Substitutions in a Nanobody against 6-Carboxy-5,6,7,8-tetrahydropterin Synthase

The target is 6-carboxy-5,6,7,8-tetrahydropterin synthase from an Acidobacteriota bacterium.

Target sequence: MRFTICSSFLATHRIRIDVDGTLEPMHAHNWRIGAFLTVPENNMGAVSEAEAFLSEWVSRYDGNCLNDVAPFDAINPTAEEVARALADEITDSVPKATVECIEVGEAAGFSAIYWPEAK

Starting nanobody, the first template, numbered straight along its chain: QVQLQESGGGLVQAGGSLRLSCAASGSSLSDYVAGWYRQAPGKQRELVAHSFPGGFTSYADSVKGRFTISRDNAKNTVYLQMNSLKPEDTAVYYCNAERLFVFRPSEDYWGQGTQVTVSS

In silico complex, binder last:
């Protein structure tokens, strides 16, 4: 059964963008998250687990600077890296759910899509 | 913006094999969920198989173990290898490329279909 769950959070971030290590200025966004999932047919428990996980995950970053909260204190917090981190954590924490992709929007009309690799 | 062209359909005896091809143009399939669907006369179109950009695949229960979906990125082509064909596999087979979004318009492209007929 294919399923989509959504959430959002308000957070700032800075990106390292060049060979000399120069950082962009701090930016604030309303980060929008769409998770496209597959669960076993009739497994509404897995859906509820995924929703609860996404809510908790978002709460870690809401109102914060991404660069100050793991894993983005070590990883450049781009939309793609945010999507990858979430995909990995859903896979680990909600094993009955398969992540098809994660959509991350940080600006109107723009979003990044991350497609997890099959093991 | 994606055009899809199916080929490889035809008439085959039960127990036989066919390989369907779906050549894409306009954009790379690397960012799309590729799918094969089929529609028998008087029935709704049904999913046969999906191939996801990351390499995940899924199959309808009725074809598991008999059909294999695959991609060739260099040829921008998706395949459906159909083995151990049964008369109930008789249908028009459609190639699909989709990219679903929540925060912008989703994309959905279809080929014109290729007939597969399995005789008993």
């Amino acid at each position: 059964m294919r399923f989509t769950i959504c959430s959002s959070f308000l957070a700032t971030h800075r990106i390292r963008i060049d060979v000399d290590g120069t950082l962009e200025p701090m930016h604030a966004h309303n980060w929008r998250i769409g998770a496209f999932l597959t669960v076993p047919e009739n497994n509404m428990g897995a859906v509820s687990e995924a929703e609860a996980f996404l809510s908790e995950w978002v709460s870690r970053y809401d109102g914060n600077c991404l660069n100050d909260v793991a894993p983005f204190d070590a990883i450049n917090p781009t939309a793609e890296e945010v999507a990858r981190a979430l995909a990995d954590e859903i896979t680990d924490s909600v094993p009955k759910a398969t992540v098809e992709c994660i959509e991350v929007g940080e600006a109107a009309g723009f979003s990044a899509i991350y497609w997890p690799e099959a093991k | 913006q994606v055009q899809l062209q199916e080929s490889g359909g035809g008439l085959v005896q039960a127990g036989g094999s066919l390989r369907l091809s779906c050549a894409a143009s306009g954009s790379s399939l690397s960012d799309y969920v590729a799918g094969w669907y089929r529609q028998a006369p008087g029935k709704q179109r049904e999913l046969v198989a999906h191939s996801f950009p990351g390499g995940f695949t899924s199959y309808a229960d009725s074809v598991k173990g008999r059909f294999t979906i695959s991609r060739d990125n260099a040829k921008n082509t998706v395949y459906l290898q159909m083995n151990s064909l049964k008369p109930e596999d008789t249908a028009v087979y459609y190639c699909n490329a989709e990219r679903l979004f929540v925060f912008r318009p989703s994309e959905d492209y279809w080929g014109q279909g290729t007939q597969v007929t399995v005789s008993s």

Every structure and outcome below is computed by a structure prediction model; none has been tested by experiment.

1. Problem: G55 sits in the binder's second binding loop (CDR2) and makes only slight contact with the target's A118. Suppose G55Q were introduced into the binder. What would happen to its binding?
Solution: It would probably weaken, according to the prediction, so the template stays as it is. The model finds no reliable placement for Q55, and the contacts do not explain the loss. One possibility is that a long polar side chain is poorly accommodated where glycine had none.

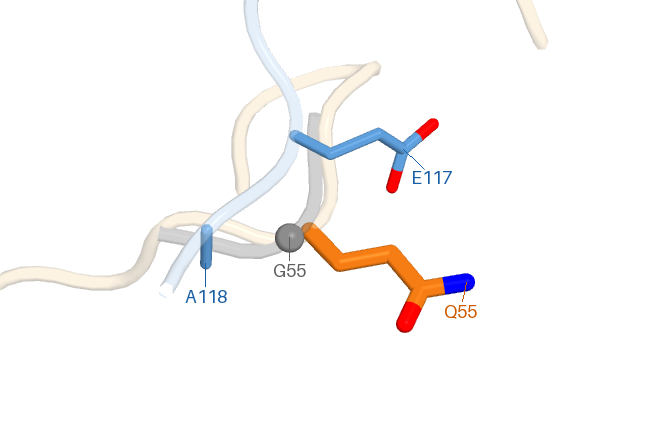
G55Q in close-up, with the old side chain in gray, the new one in orange and the target's E117 and A118 in blue. Throughout, dashed lines are the polar contacts of just the one model drawn; only those that persist from model to model count as bonds in the text.

2. Problem: This trial pairs G55E with F103I. Binder G55 is the lightly touching glycine of CDR2. Binder F103, in the third loop (CDR3), lies against the target's R32, I33, G34 and E103, and its backbone hydrogen-bonds to E103. With both substitutions, does the binder become less sticky toward the target?
Solution: Yes, less sticky, as far as the model can tell, and the template is kept. Neither new side chain is placed with confidence. Isoleucine lacks the aromatic ring of phenylalanine, which may matter, but the trial cannot divide the blame between the two positions.

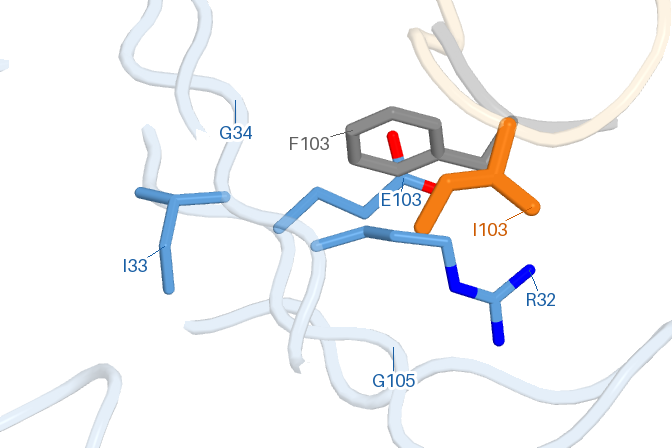
F103I in close-up, with the target's R32, I33, G34, E103 and G105.

3. Problem: Binder F56, in CDR2, rests against the target's T98, P116, E117 and A118. Is the effect of F56R on affinity positive, negative, or null?
Solution: The predicted effect is positive, and R56 is carried forward in the template. The R56 side chain hydrogen-bonds to the backbone of the target's V99, E100 and P116, and lies against E100, P116, E117 and A118. A likely reason is that its positive charge suits a patch containing the acids E100 and E117. Nearby, binder L100 gains contact with R2, C101 and W115, while binder F101 eases away from E103 and V102 from C6.

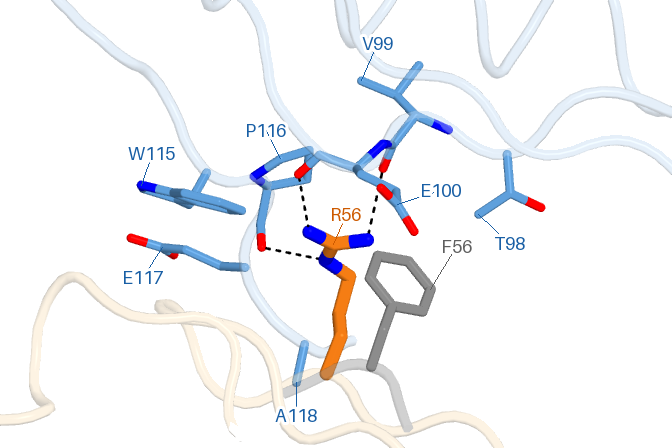
F56R in close-up, with the target's T98, V99, E100, W115, P116, E117 and A118.

4. Problem: Two CDR3 substitutions come together, F101E and F103A. Binder F101 only grazes the target's F36, E103 and I113. Binder F103 is more deeply engaged, now touching C6 as well as R32, I33, G34 and E103. Would this variant outcompete the template for the target?
Solution: No, plausibly it would lose, and the predicted drop is large. The template is unchanged. No trustworthy position emerges for either new side chain. E101 would bring a negative charge near the target's acidic E103, and A103 gives up most of the phenylalanine's bulk; either could contribute, and the trial does not separate them.

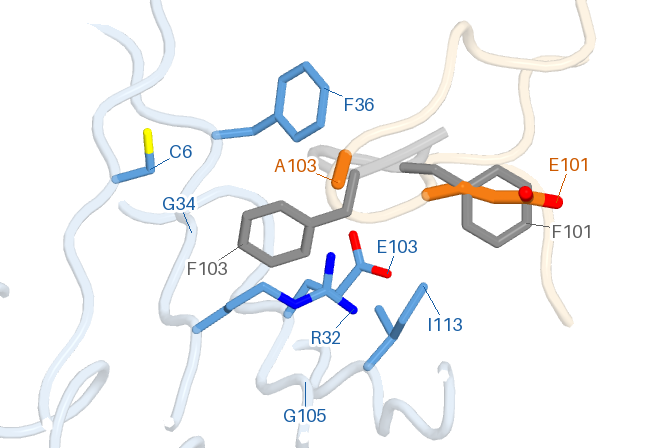
F103A and F101E in close-up, the variant laid onto the earlier design's pose, with the target's C6, R32, G34, F36, E103, G105 and I113.

5. Problem: Here binder F103 changes alone. It still lies against the target's C6, R32, I33, G34 and E103, with its backbone bonded to E103. Suppose F103L were introduced into the binder. What would happen to its binding?
Solution: It would likely weaken greatly in the model's estimate, and F103 stays in the template. L103 has no dependable pose, so its contacts cannot be read. Leucine is greasy too, but smaller and without a ring, which suggests that this site calls for aromatic bulk and not just any oily side chain.

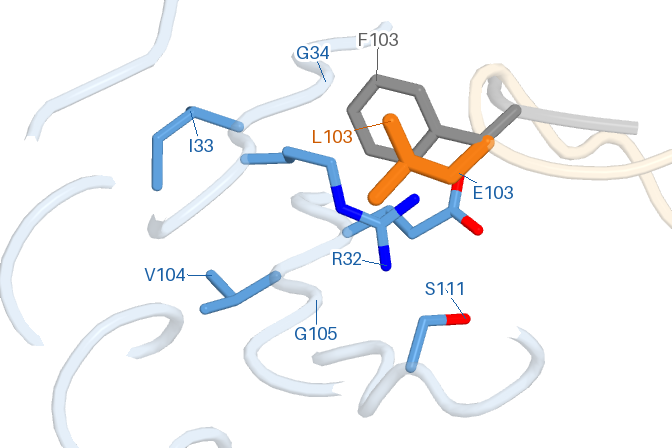
F103L in close-up, with the target's R32, I33, G34, E103, V104, G105 and S111.

6. Problem: The variant carries P53V and F103S. Binder P53, in CDR2, rests against the target's W115; binder F103 holds the same CDR3 contacts as in the previous trial. If you can, please tell me: does the binder become less sticky toward the target?
Solution: Yes, much less sticky by prediction, and neither substitution is kept. The model is unsure where V53 and S103 go. Serine is small and polar, a poor stand-in for a large aromatic ring, so S103 is a reasonable suspect. The part played by V53 remains unknown.

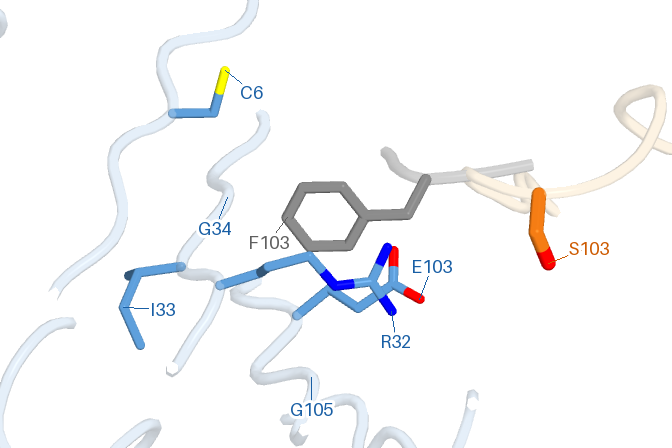
F103S in close-up, the variant laid onto the earlier design's pose, with the target's C6, R32, I33, G34, E103 and G105.

7. Problem: Binder F101, at the middle of CDR3, makes only slight contact with the target's F36, E103 and I113. Is the effect of F101H on affinity positive, negative, or null?
Solution: Negative, by the model's reckoning, so the template keeps F101. H101 receives no confident placement. Histidine is smaller and more polar than phenylalanine, but the available contacts do not show why it should be worse here, and no firm lesson about polarity follows.

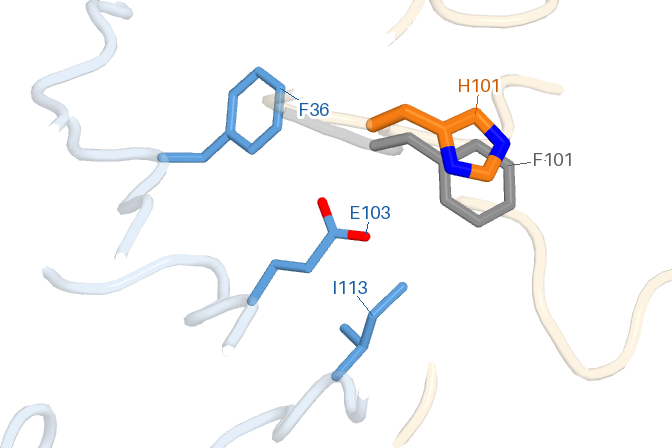
F101H in close-up, with the target's F36, E103 and I113.

8. Problem: Binder L100, in CDR3, touches the target's R2, F36, C101 and W115. Would the L100Y variant outcompete the template for the target?
Solution: No, plausibly it would lose, the prediction says, and L100 remains. Y100 still meets R2 and F36 but no longer C101 or W115. The salt bridge between binder E98 and the target's R2 also disappears, a likely cost, since it joins opposite charges. Binder F101 regains E103 and binder V102 regains C6 while losing G34, but these shifts do not rescue the variant.

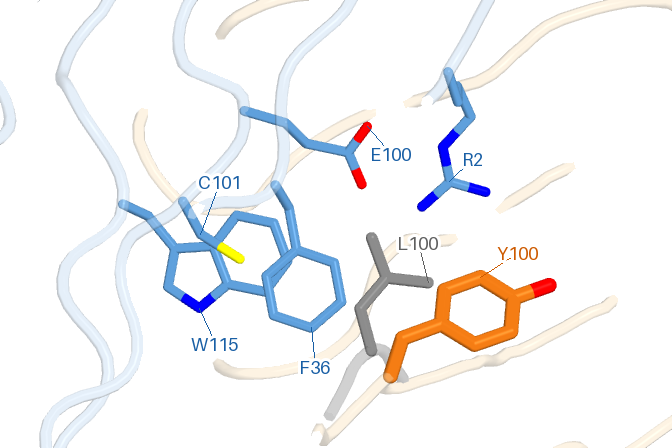
L100Y in close-up, with the target's R2, F36, E100, C101 and W115.

9. Problem: Binder P53 in CDR2 lies against the target's W115, and this time it changes alone. Suppose P53M were introduced into the binder. What would happen to its binding?
Solution: It would probably weaken, on the computed ranking, and P53 is retained. The new side chain has no settled pose. Methionine is greasy but long and flexible, whereas proline is compact and rigid; that difference may explain the loss, though no contacts are available to confirm it.

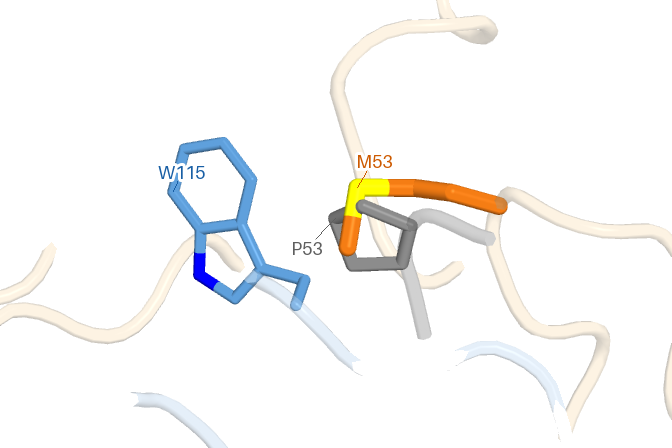
P53M in close-up, with the target's W115.

10. Problem: Y32K and L100P arrive together. Binder Y32, in the first loop (CDR1), has no steady contact with the target. Binder L100 touches the target's R2, F36, C101 and W115. With both substitutions, does the binder become less sticky toward the target?
Solution: No, it becomes stickier in the prediction, and both substitutions enter the template. K32 also lacks steady contact. P100 keeps F36 and W115 while giving up R2 and C101. Binder F101 now rests against E103, and binder V102 gains C6 but loses G34. Compact, greasy proline may suit the two aromatic residues, yet the gain belongs to the pair.

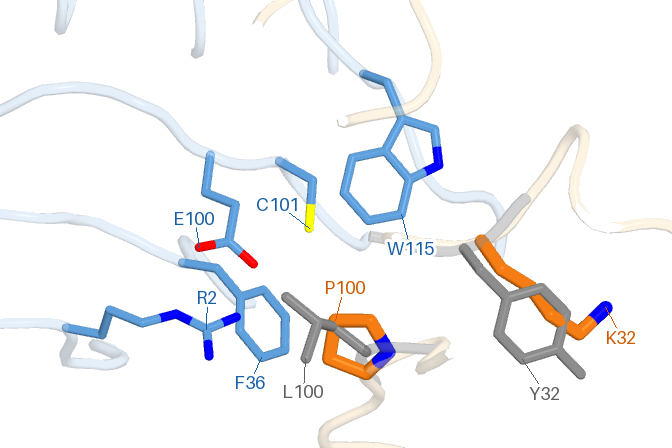
L100P and Y32K in close-up, with the target's R2, F36, E100, C101 and W115.

11. Problem: Binder V33, in CDR1, lies against the target's W115. Is the effect of V33I on affinity positive, negative, or null?
Solution: Positive, the model suggests, and I33 joins the template. The contact is the same one, with W115. Isoleucine is slightly larger than valine and equally greasy, so it probably covers a little more of the tryptophan.

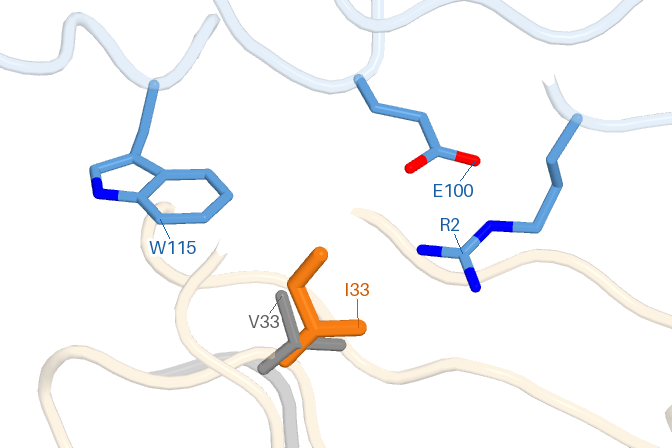
V33I in close-up, with the target's R2, E100 and W115.

12. Problem: This trial combines S30I and F101S. Binder S30, in CDR1, has no steady target contact. Binder F101, in CDR3, rests against the target's E103 and I113. Would this variant outcompete the template for the target?
Solution: Yes, plausibly it would, by prediction, and both substitutions are carried forward. I30 still touches nothing steadily, while S101 hydrogen-bonds to the target's E103, a plausible benefit of a small polar side chain beside an acid. Binder F103 shifts toward V104 and G105, leaving I33, G34 and its backbone bond to E103; binder V102 regains G34. The separate shares of S30I and F101S are unknown.

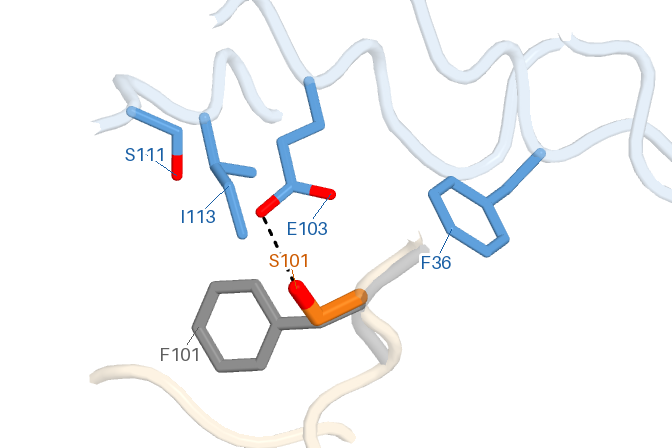
F101S in close-up, with the target's F36, E103, S111 and I113.

13. Problem: Binder A34, in CDR1, has no steady contact with the target. Suppose A34M were introduced into the binder. What would happen to its binding?
Solution: Probably little change at all, in the model's view, and the template keeps A34. M34 makes no steady contact either, which fits a position that does not meet the target directly.

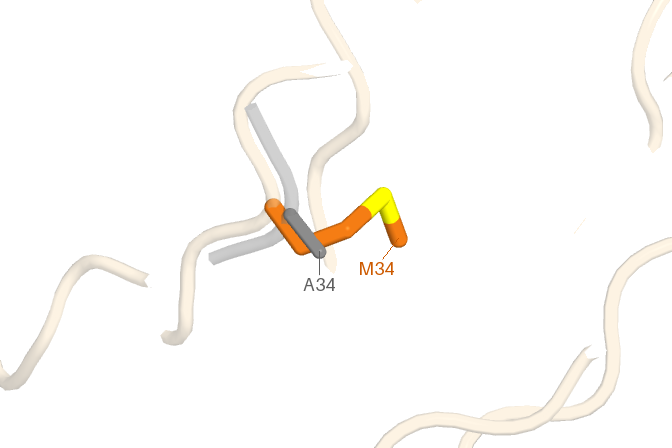
A34M in close-up, with no target residue near enough to be drawn.

14. Problem: Binder S101, in CDR3, hydrogen-bonds to the target's E103. If you can, please tell me: with the S101Y variant, does the binder become less sticky toward the target?
Solution: Yes, less sticky, the prediction indicates, and S101 stays. Y101 rests against E103 and I113, but the hydrogen bond is gone, which is the likeliest cost. Binder F103 moves back to I33 and G34, away from V104 and G105, and binder V102 loses G34.

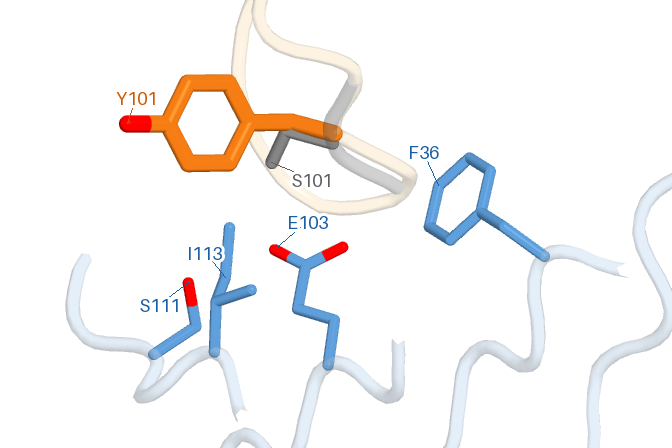
S101Y in close-up, with the target's F36, E103, S111 and I113.

15. Problem: G54F and F103G are made together. Binder G54, in CDR2, shares a backbone-to-backbone hydrogen bond with the target's A118. Binder F103 now lies against R32, E103, V104, G105 and S111. Is the combined effect on affinity positive, negative, or null?
Solution: Negative, and by a large predicted margin; the template does not change. Neither new side chain is confidently placed. G103 has no side chain to replace the lost aromatic contacts, a probable contributor, but any harm from F54 cannot be judged separately.

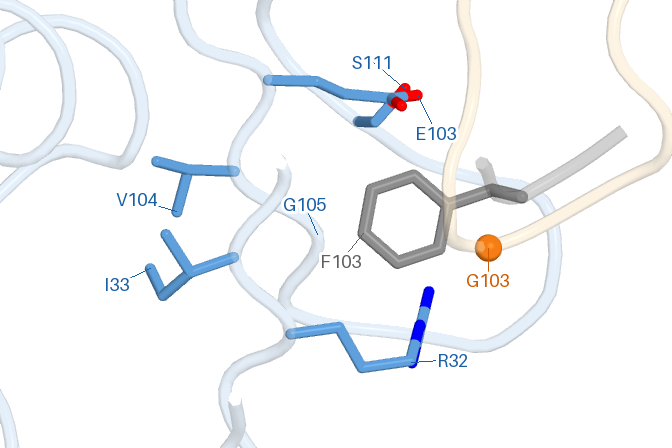
F103G in close-up, with the target's R32, I33, E103, V104, G105 and S111.

16. Problem: R56M is paired with V102Y. Binder R56 hydrogen-bonds to the backbone of the target's V99, E100 and P116, and touches E100, P116, E117 and A118. Binder V102, in CDR3, meets C6, G34 and F36, with its backbone bonded to E103. Would this variant outcompete the template for the target?
Solution: No, plausibly it would lose, by the model's estimate, and both old residues stay. M56 keeps only P116 and A118, while Y102 holds every contact V102 had and binder F103 adds I33. The lost charge and hydrogen bonds at position 56 are the likelier cause, though the pairing prevents certainty.

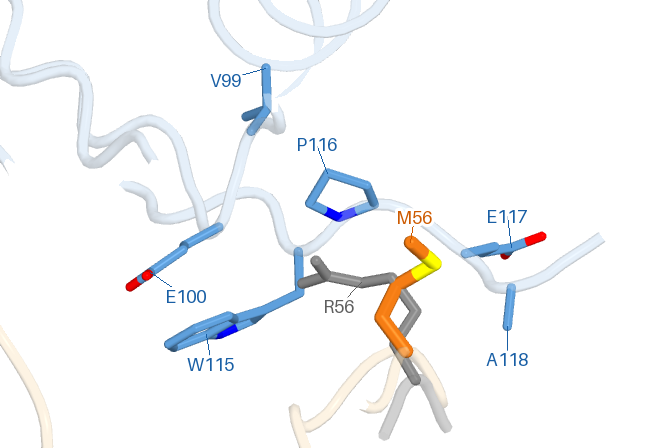
R56M in close-up, with the target's V99, E100, W115, P116, E117 and A118.

17. Problem: G54Q comes with R99K. Binder G54 has its backbone bond to the target's A118, and binder R99, in CDR3, only brushes I113. Suppose both were introduced into the binder. What would happen to its binding?
Solution: Probably little change at all, as modelled, so the template is left alone. Q54 keeps the backbone bond and adds contact with E117; K99 keeps the positive charge and the same slight touch. Nothing important appears lost, though opposing small effects could be hidden in the pair.

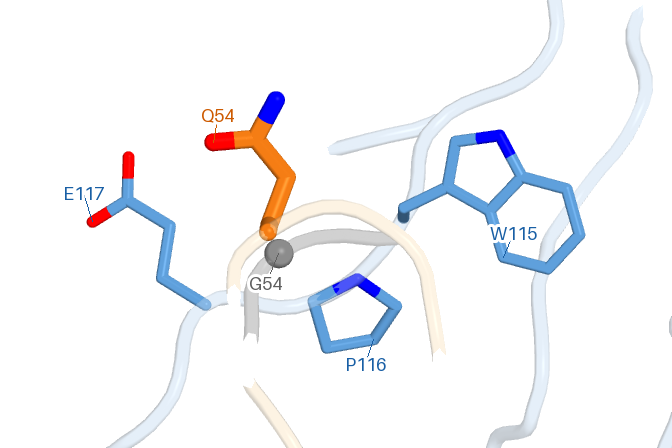
G54Q in close-up, with the target's W115, P116 and E117.

The best design overall is the template left by trial 12, carrying S30I, Y32K, V33I, F56R, L100P and F101S. It is predicted to bind far better than the starting nanobody, with moderate confidence in its interface.

Final sequence: QVQLQESGGGLVQAGGSLRLSCAASGSSLIDKIAGWYRQAPGKQRELVAHSFPGGRTSYADSVKGRFTISRDNAKNTVYLQMNSLKPEDTAVYYCNAERPSVFRPSEDYWGQGTQVTVSS

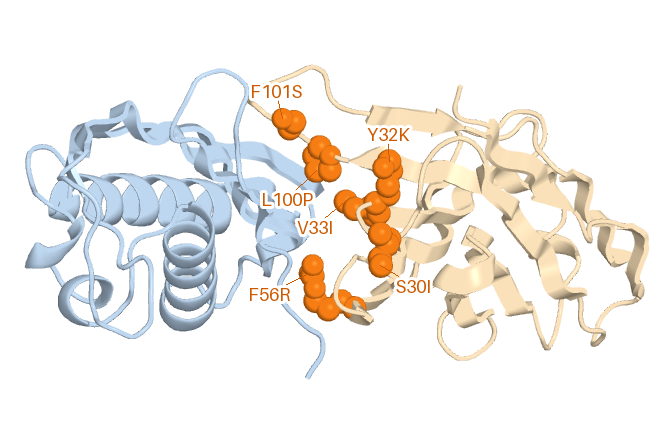
The whole final complex, target in pale blue and binder in pale orange, with the side chains that differ from the start shown as orange spheres.

What does this target want from a binder? The predictions favor a large aromatic side chain at position 103, against the strand residues around the target's R32 and E103: leucine alone is far worse, and isoleucine, alanine, serine and glycine all appear in losing variants, though each with a partner. At 56 they favor arginine, which reaches the acidic E100 and E117 and the nearby backbone; phenylalanine is weaker, and methionine loses in a pair. Around the target's W115, compact greasy residues do well: I33, P53 and, with less certainty because it came with Y32K, P100. Methionine at 53 and tyrosine at 100 are best avoided.

At 101, small polar serine looks best in the final setting, where tyrosine is worse; histidine's earlier failure warns that polarity alone is not enough. It also seems wise to keep E98 paired with the target's R2, and to leave G55 alone. Position 54 appears tolerant of glutamine so long as its backbone bond to A118 survives, while A34, out of contact, offers little to gain from methionine.